How mutations change a minibinder against a carrier domain protein

The surface this binder covers is mostly helical: a hydrophobic strip of methionine, leucine and isoleucine, with charged and polar side chains around it. It belongs to a carrier domain-containing protein from Pseudomonadota, and the sequence shown may be just one domain of that protein. The binder is a helical miniprotein of 91 residues. All structures and binding outcomes here come from computational prediction, and none is a measurement.

Target sequence: MTDAELSDLVARSLYAVAPDVEGEPIDPNKSFRAQFEIDSMDFLNFVIGLHKATGVEILEQDYPDLQTLSGAVAFLRQRLP

Starting binder: DLPYNERIVDLVVKLYEEVARDPSKLNEDIVIAIMGELGVPEEEGRYLYLFIRGFYFDAKQEGGDPASPEVVARFRRKLEEFVRRRIHIPQ

A model of the two together, with the target as the first chain:
Amino acid sequence: MTDAELSDLVARSLYAVAPDVEGEPIDPNKSFRAQFEIDSMDFLNFVIGLHKATGVEILEQDYPDLQTLSGAVAFLRQRLP
Amino acid sequence: DLPYNERIVDLVVKLYEEVARDPSKLNEDIVIAIMGELGVPEEEGRYLYLFIRGFYFDAKQEGGDPASPEVVARFRRKLEEFVRRRIHIPQ
């Protein structure tokens, strides 16, 4: 998948758990919690959603990489063909 | 294929109450093992562990008593939503 396709997939996964974010600009280098009202359960649902959408195994040690849009895209890029 | 039942919710609420009173009791392997006895796969048991931990730390940041009946009731409501959406979803 291209970086643009991955960015869209990540953004859609975020919108699924935090609908109020949809339509807002996302700074790809700031954490989601720094930009939006999301709690730890929203983040967990976001990660589960990414796993379900991609089949990529995501461990707790990976969560720091998934705090930003750019981090999530890079993480998925390395693990998808 | 993970069965949903009130036993899972009731047990996880009890685990949260223990953790809220003594955070040192939060243990990933123990949560996974307890959930495994109810037929919950390891992956979903790990999600429940992370759910307890995430809620507890968020509740601590808000102030007040994480073990109060008000907070426990909120935990149960969020947990019921989480279980309904995630534990029953087949691959």
């Amino acid at each position: 998948m291209t970086d643009a396709e991955l960015s869209d997939l990540v953004a859609r996964s975020l919108y699924a758990v935090a609908p109020d974010v949809e339509g807002e600009p996302i700074d790809p280098n700031k954490s989601f919690r720094a930009q939006f009202e999301i709690d730890s359960m929203d983040f967990l649902n976001f990660v589960i959603g990414l796993h379900k959408a991609t089949g990529v195994e995501i461990l707790e040690q990976d969560y720091p990489d998934l705090q930003t849009l750019s981090g999530a895209v890079a993480f998925l890029r390395q693990r998808l063909p | 294929d993970l069965p949903y039942n009130e036993r899972i919710v009731d047990l996880v609420v009890k685990l949260y109450e223990e953790v809220a009173r003594d955070p040192s009791k939060l243990n990933e392997d123990i949560v996974i093992a307890i959930m495994g006895e109810l037929g919950v796969p390891e992956e979903e048991g790990r999600y429940l562990y992370l759910f307890i931990r995430g809620f507890y730390f968020d509740a601590k940041q808000e102030g007040g008593d994480p073990a109060s009946p008000e907070v426990v009731a909120r935990f149960r409501r969020k947990l019921e939503e989480f279980v309904r959406r995630r534990i029953h979803i087949p691959q």

The binder meets the target through its third and fourth helices. Every mutation is made in the binder, and each variant is built from and compared with the reference, meaning the best design so far. The starting binder is the first reference.

1. Is L to Y at position 50 a gain or a loss for binding? Result: a predicted loss. In the reference, L50 on helix 3 rests against the target's L44, E60 and Y63. With tyrosine there, the binder has no reliable placement on the target. The larger ring may not fit the space that leucine fills, and L50 stays.

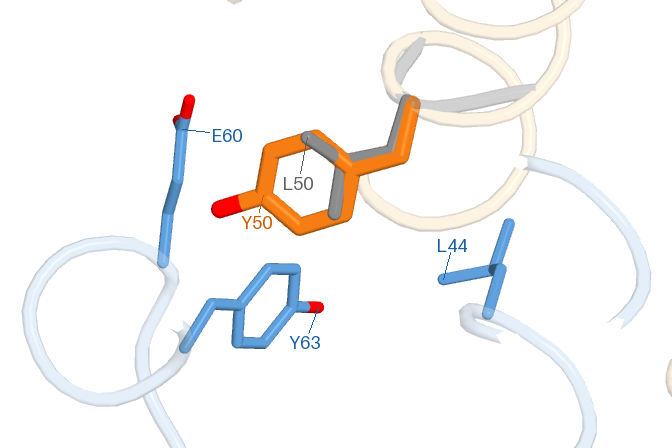
L to Y at position 50, overlaid on the reference pose, with the old side chain gray, the new one orange and target residues L44, E60 and Y63 blue. Each close-up shows one of several predicted models, with close polar atoms joined by dashes; only those that persist from model to model count as bonds in the text.

2. After L to K at position 50 and K to Q at position 78, does binding go down? Result: yes, it is predicted to fall. One mutation puts a charge in leucine's hydrophobic seat. The other removes a charge from helix 4, where K78 forms a salt bridge with target D39 and lies against target M41. The modelled complex becomes uncertain, and either mutation could be responsible. Neither is kept.

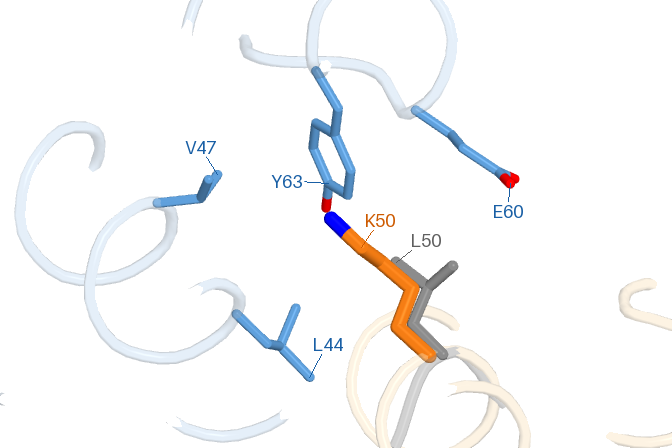
L to K at position 50, overlaid on the reference pose, with target L44, V47, E60 and Y63.

3. Could F to M at position 82 boost binding? Result: no, it is expected to reduce it. F82 on helix 4 lies across the target's L44, N45 and I48, whereas the variant cannot be placed with confidence. Methionine is also hydrophobic, so the loss suggests that the broad, rigid shape of the ring matters. F82 stays.

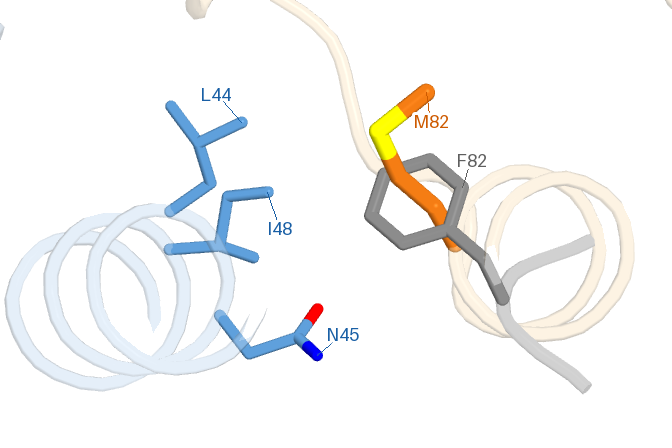
F to M at position 82, with target L44, N45 and I48.

4. Relative to the reference, would I to L at position 89 raise or lower binding? Result: neither, as predicted binding is about unchanged. This position sits in a loop near the binder's end, and neither side chain keeps a lasting contact with the target. A conservative swap here plausibly has little to act on, and the reference stands.

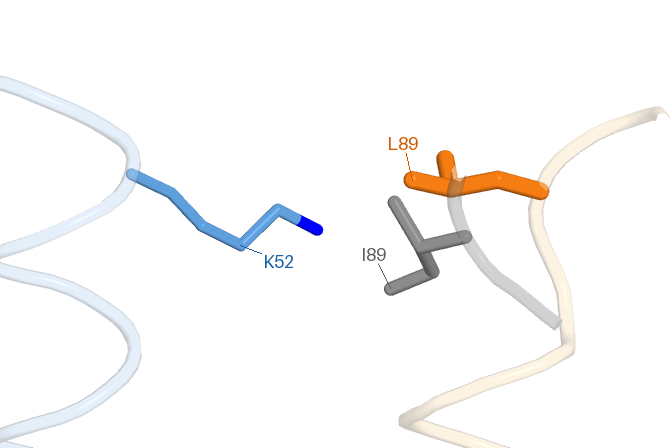
I to L at position 89, with target K52.

5. Does L to R at position 50 give better affinity than the reference has? Result: no, poorer predicted affinity. Arginine could in principle pair with target E60, but leucine also touches target L44 and Y63, and no dependable binding arrangement emerges after the swap. Together with the tyrosine variant, this suggests that the site prefers a compact, nonpolar side chain. Leucine remains.

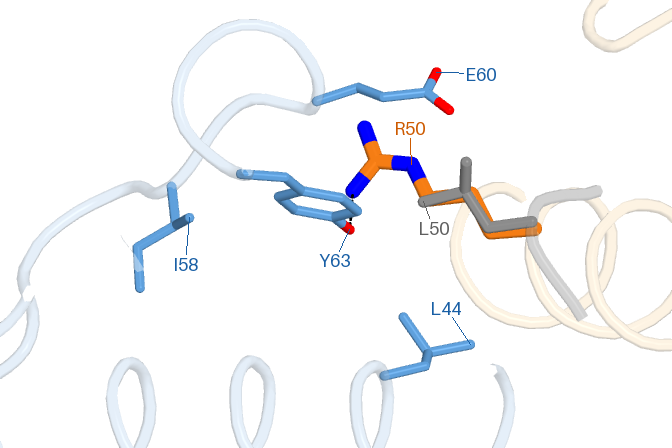
L to R at position 50, with target L44, I58, E60 and Y63.

6. Does R to Q at position 53 count as a gain or a loss? Result: seemingly a loss in modelled binding. R53 on helix 3 forms a salt bridge with target E60. Glutamine can make hydrogen bonds but carries no charge, and the variant's position on the target is uncertain. The missing charge pair is a likely cause, and the mutation is dropped.

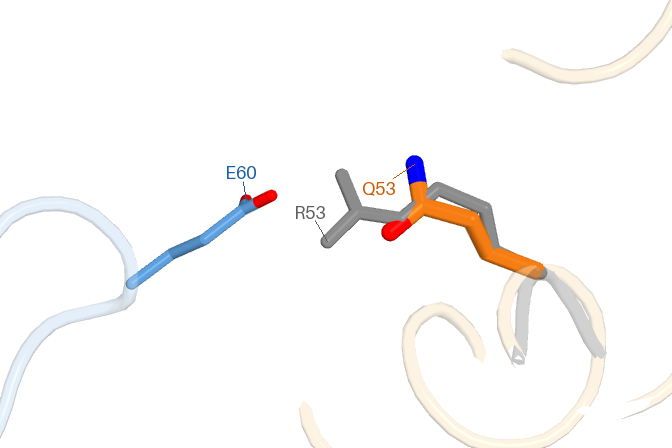
R to Q at position 53, overlaid on the reference pose, with target E60.

7. Does binding fall after D to H at position 58? Result: yes, computed binding goes down. D58 on helix 3 forms a salt bridge with target R33 and nestles against target S40, hydrogen bonding to both its side chain and its backbone. It also sits near the like charge of target D39. Histidine would ease that repulsion, yet it leaves the complex poorly defined, which suggests that aspartate's bonds outweigh the cost. D58 stays.

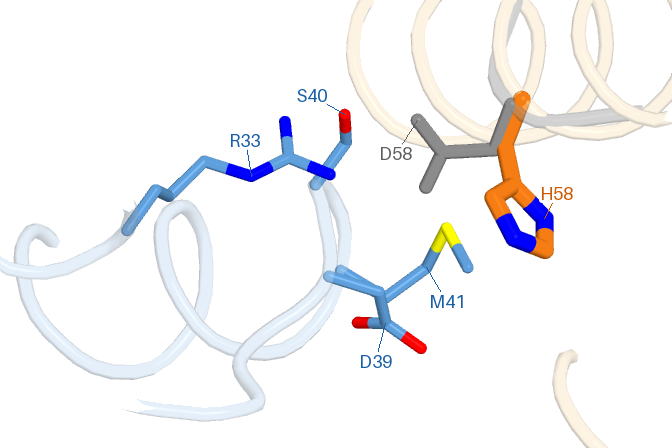
D to H at position 58, overlaid on the reference pose, with target R33, D39, S40 and M41.

8. Could R to N at position 86 strengthen binding? Result: yes, and the predicted gain is large. R86 on helix 4 touches target N45 and hydrogen bonds to it. Asparagine keeps a hydrogen bond to N45 and now leans on target I48, while the binder's neighbouring R85 comes to rest against N45. The shorter side chain may let this end of the helix settle more snugly. This variant becomes the reference.

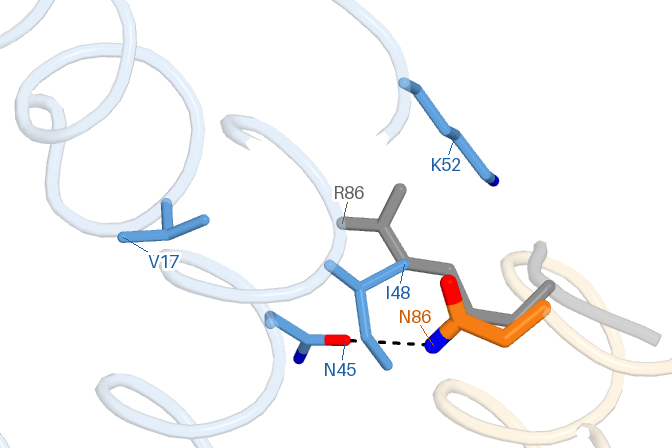
R to N at position 86, with target V17, N45, I48 and K52.

9. Would R to T at position 85 be expected to raise or lower binding? Result: lower it, by prediction. Threonine gives up arginine's contact with target N45, although its backbone makes a hydrogen bond to target K52. A short, branched side chain probably covers less of the target, and it is generally less comfortable in a helix. R85 is retained.

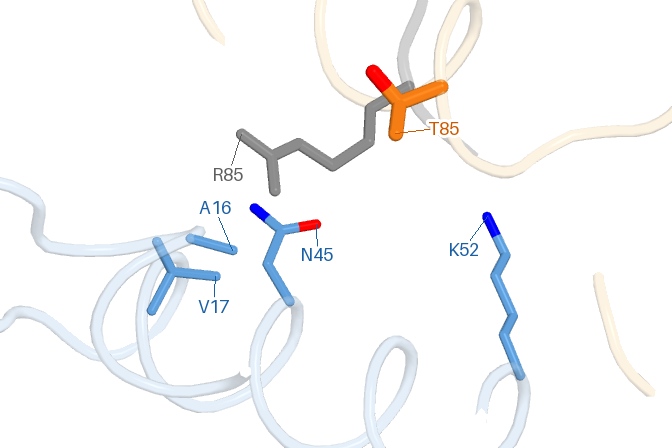
R to T at position 85, with target A16, V17, N45 and K52.

10. Does Q to A at position 61 improve on the reference's affinity? Result: no, predicted affinity is about equal. Although position 61 is on helix 3, neither glutamine nor alanine engages the target consistently. Both residues suit a helix, so trimming the side chain seems to cost little and add little. The reference is unchanged.

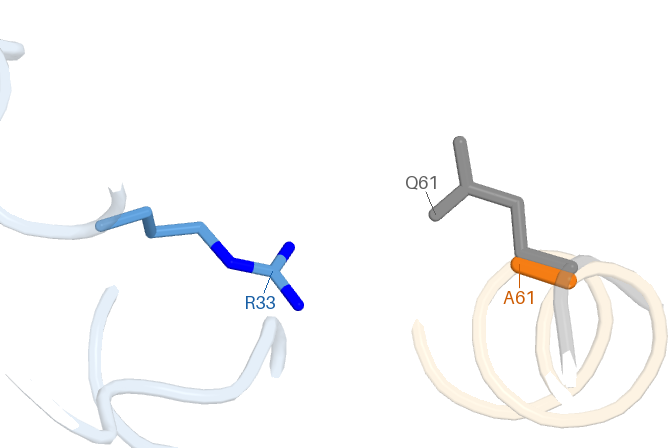
Q to A at position 61, with target R33.

11. Taken together, are D to Y at position 58 and F to V at position 82 a gain or a loss? Result: a large predicted loss. Tyrosine replaces the carboxylate that holds target R33 and S40, and valine replaces the ring that covers target L44, N45 and I48. No trustworthy arrangement of the complex remains. Both positions have already proved sensitive, but the damage cannot be divided between these particular mutations. Both are dropped.

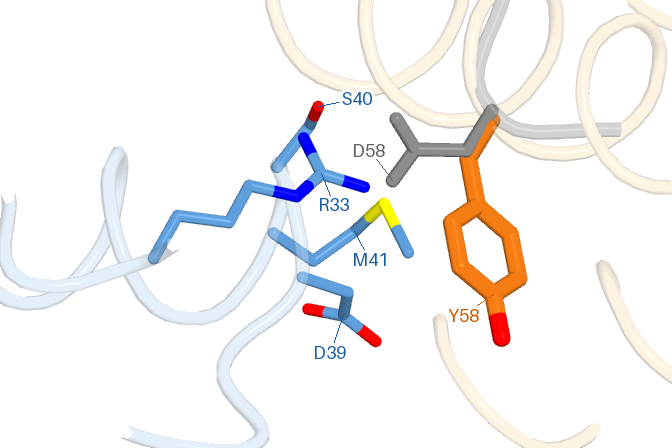
D to Y at position 58, overlaid on the reference pose, with target R33, D39, S40 and M41.

12. With K to Y at position 78, does binding go down? Result: yes, modelled binding weakens. Tyrosine still touches target M41 but loses lysine's salt bridge to target D39, and the binder shifts. Its Y47 moves from target I48 to H51 and K52, its E43 loses a hydrogen bond to target H51, and its L50 leaves target L44. Binder E28 also ends up near the like charge of target E57. The salt bridge may help keep the binder aligned, and tyrosine is not adopted.

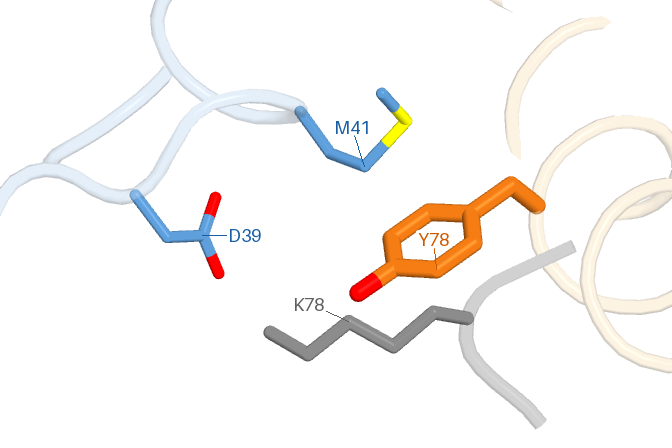
K to Y at position 78, with target D39 and M41.

13. Might D to G at position 58 boost binding? Result: no, it is predicted to reduce binding sharply. Glycine has no side chain to offer target R33 or S40, and where the binder sits becomes unclear. Since shrinking this residue hurts, as enlarging it does, the loss of aspartate's own bonds is the likeliest common cause. Glycine may also loosen helix 3. Aspartate stays.

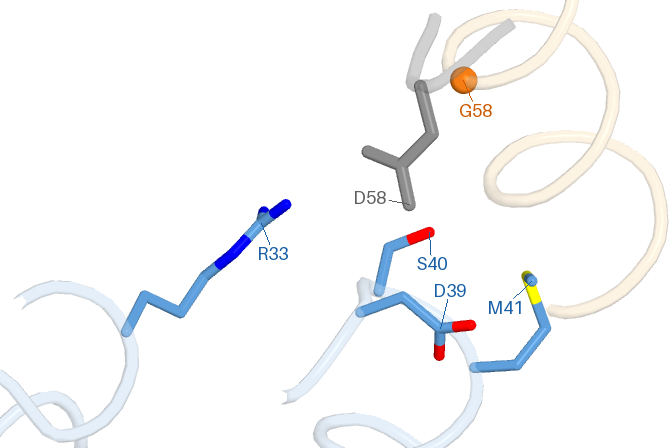
D to G at position 58, with target R33, D39, S40 and M41.

14. Compared with the reference, should F to N at position 57 raise or lower binding? Result: raise it, according to the prediction. The mutation exchanges a large aromatic side chain on helix 3 for a small polar one. Neither is in steady contact with the target, so the contacts do not explain the gain. The variant becomes the reference, carrying both N57 and N86.

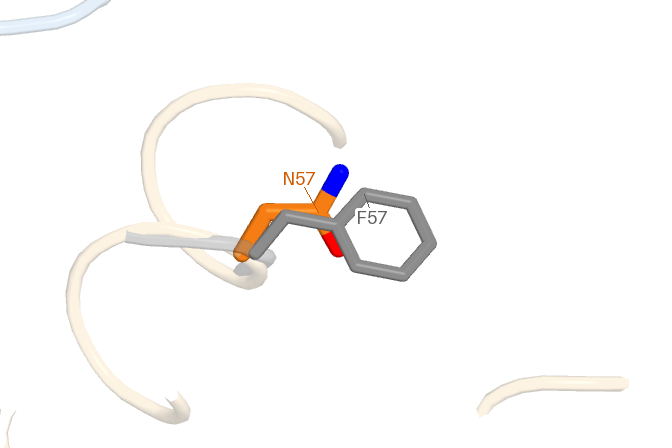
F to N at position 57, with no target residue close enough to draw.

15. Do K to Y at position 78 and R to S at position 85 give better affinity? Result: no, poorer computed affinity. Tyrosine again keeps the contact with target M41 and forfeits the salt bridge to target D39. Serine preserves the backbone hydrogen bond to target K52 that R85 makes in this reference, but it no longer reaches target N45. Binder F51 gains a contact with target L44, apparently too little to compensate. The outcome fits the earlier losses at both positions, and neither mutation is kept.

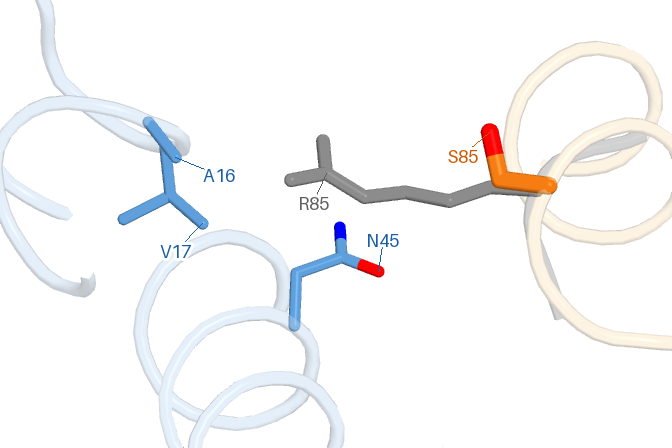
R to S at position 85, with target A16, V17 and N45.

16. Is R to K at position 53, combined with K to R at position 78, a gain or a loss? Result: a predicted gain. Both mutations preserve a positive charge, and K53 maintains the salt bridge to target E60. R78 still meets target D39 and M41, and it adds a salt bridge to target D42. Arginine's broad charged tip is well suited to spanning neighbouring acids, which may explain the gain, though neither mutation is tested alone. Both enter the reference.

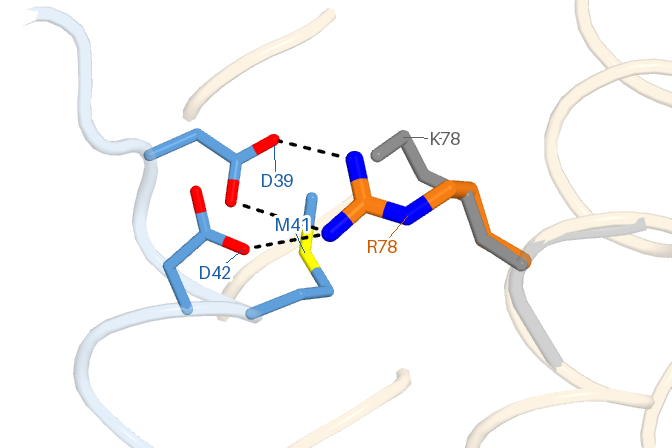
K to R at position 78, with target D39, M41 and D42.

17. Does binding drop after D to T at position 58? Result: yes, predicted binding drops steeply. Threonine keeps a hydrogen bond to target S40, but it loses the bond to that residue's backbone, the close fit against it and the salt bridge with target R33. Even with the repulsion from target D39 gone, a small polar side chain appears to be a poor substitute for the carboxylate. D58 remains.

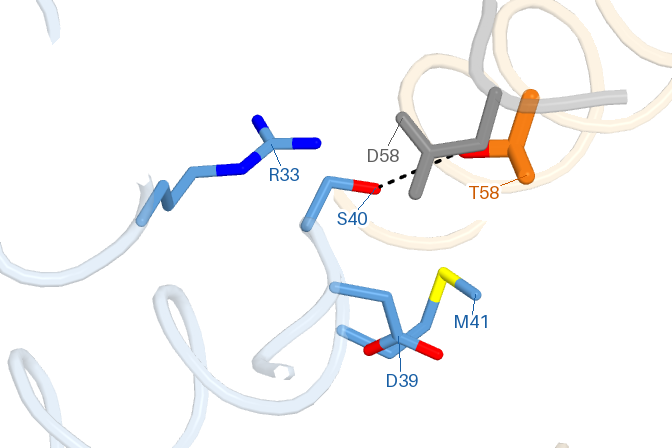
D to T at position 58, with target R33, D39, S40 and M41.

18. Could E to L at position 43 strengthen binding? Result: no, it is expected to stay about level. E43 on helix 3 hydrogen bonds to target H51, which leucine only grazes. That bond seems to contribute little, as is common where water competes for polar groups. The reference keeps E43.

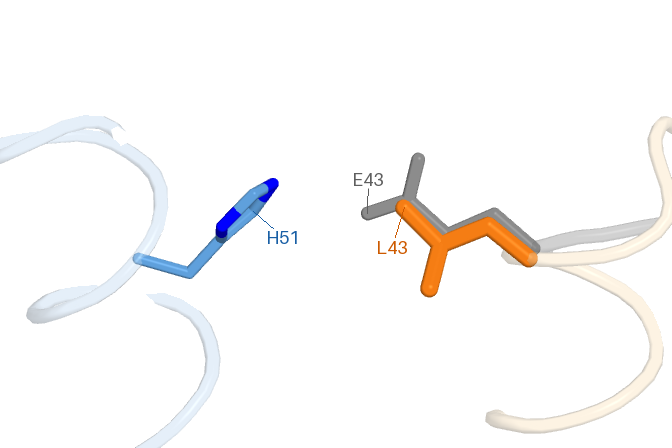
E to L at position 43, with target H51.

The best design overall is variant 16. It carries R to K at position 53, F to N at position 57, K to R at position 78 and R to N at position 86. It is predicted to bind far better than the starting binder, and its interface is modelled with confidence.

Final binder: DLPYNERIVDLVVKLYEEVARDPSKLNEDIVIAIMGELGVPEEEGRYLYLFIKGFYNDAKQEGGDPASPEVVARFRRRLEEFVRRNIHIPQ

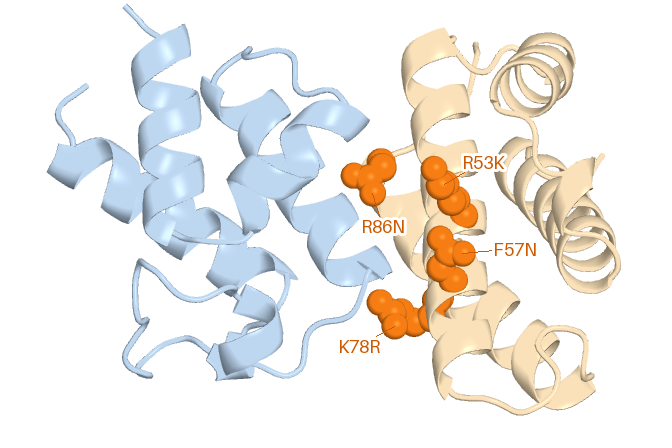
The final complex, with the target pale blue, the binder pale orange and the side chains that differ from the start shown as orange spheres.

What does this target want from a binder? The predictions favor a hydrophobic centre, with leucine at position 50 against target L44 and Y63, and phenylalanine at 82 across target L44, N45 and I48. Binder Y47 also covers target I48, and binder F51 and F55 cover target M41, though no variant tests these positions.

Around that centre, they favor complementary charges: aspartate at 58 for target R33 and S40, a positive side chain at 53 for target E60, and another at 78, where arginine reaches both target D39 and D42. Further along helix 4, they prefer a long arginine at 85 beside a short asparagine at 86, both meeting target N45. Asparagine is also preferred to phenylalanine at 57, for no reason evident in the contacts, while positions 43, 61 and 89 tolerate the swaps tried.

The predictions argue against replacing D58 above all. They also disfavor a bulky or positive residue at 50, removing the ring at 82, shortening the side chain at 85 and giving up the charge at 53 or 78.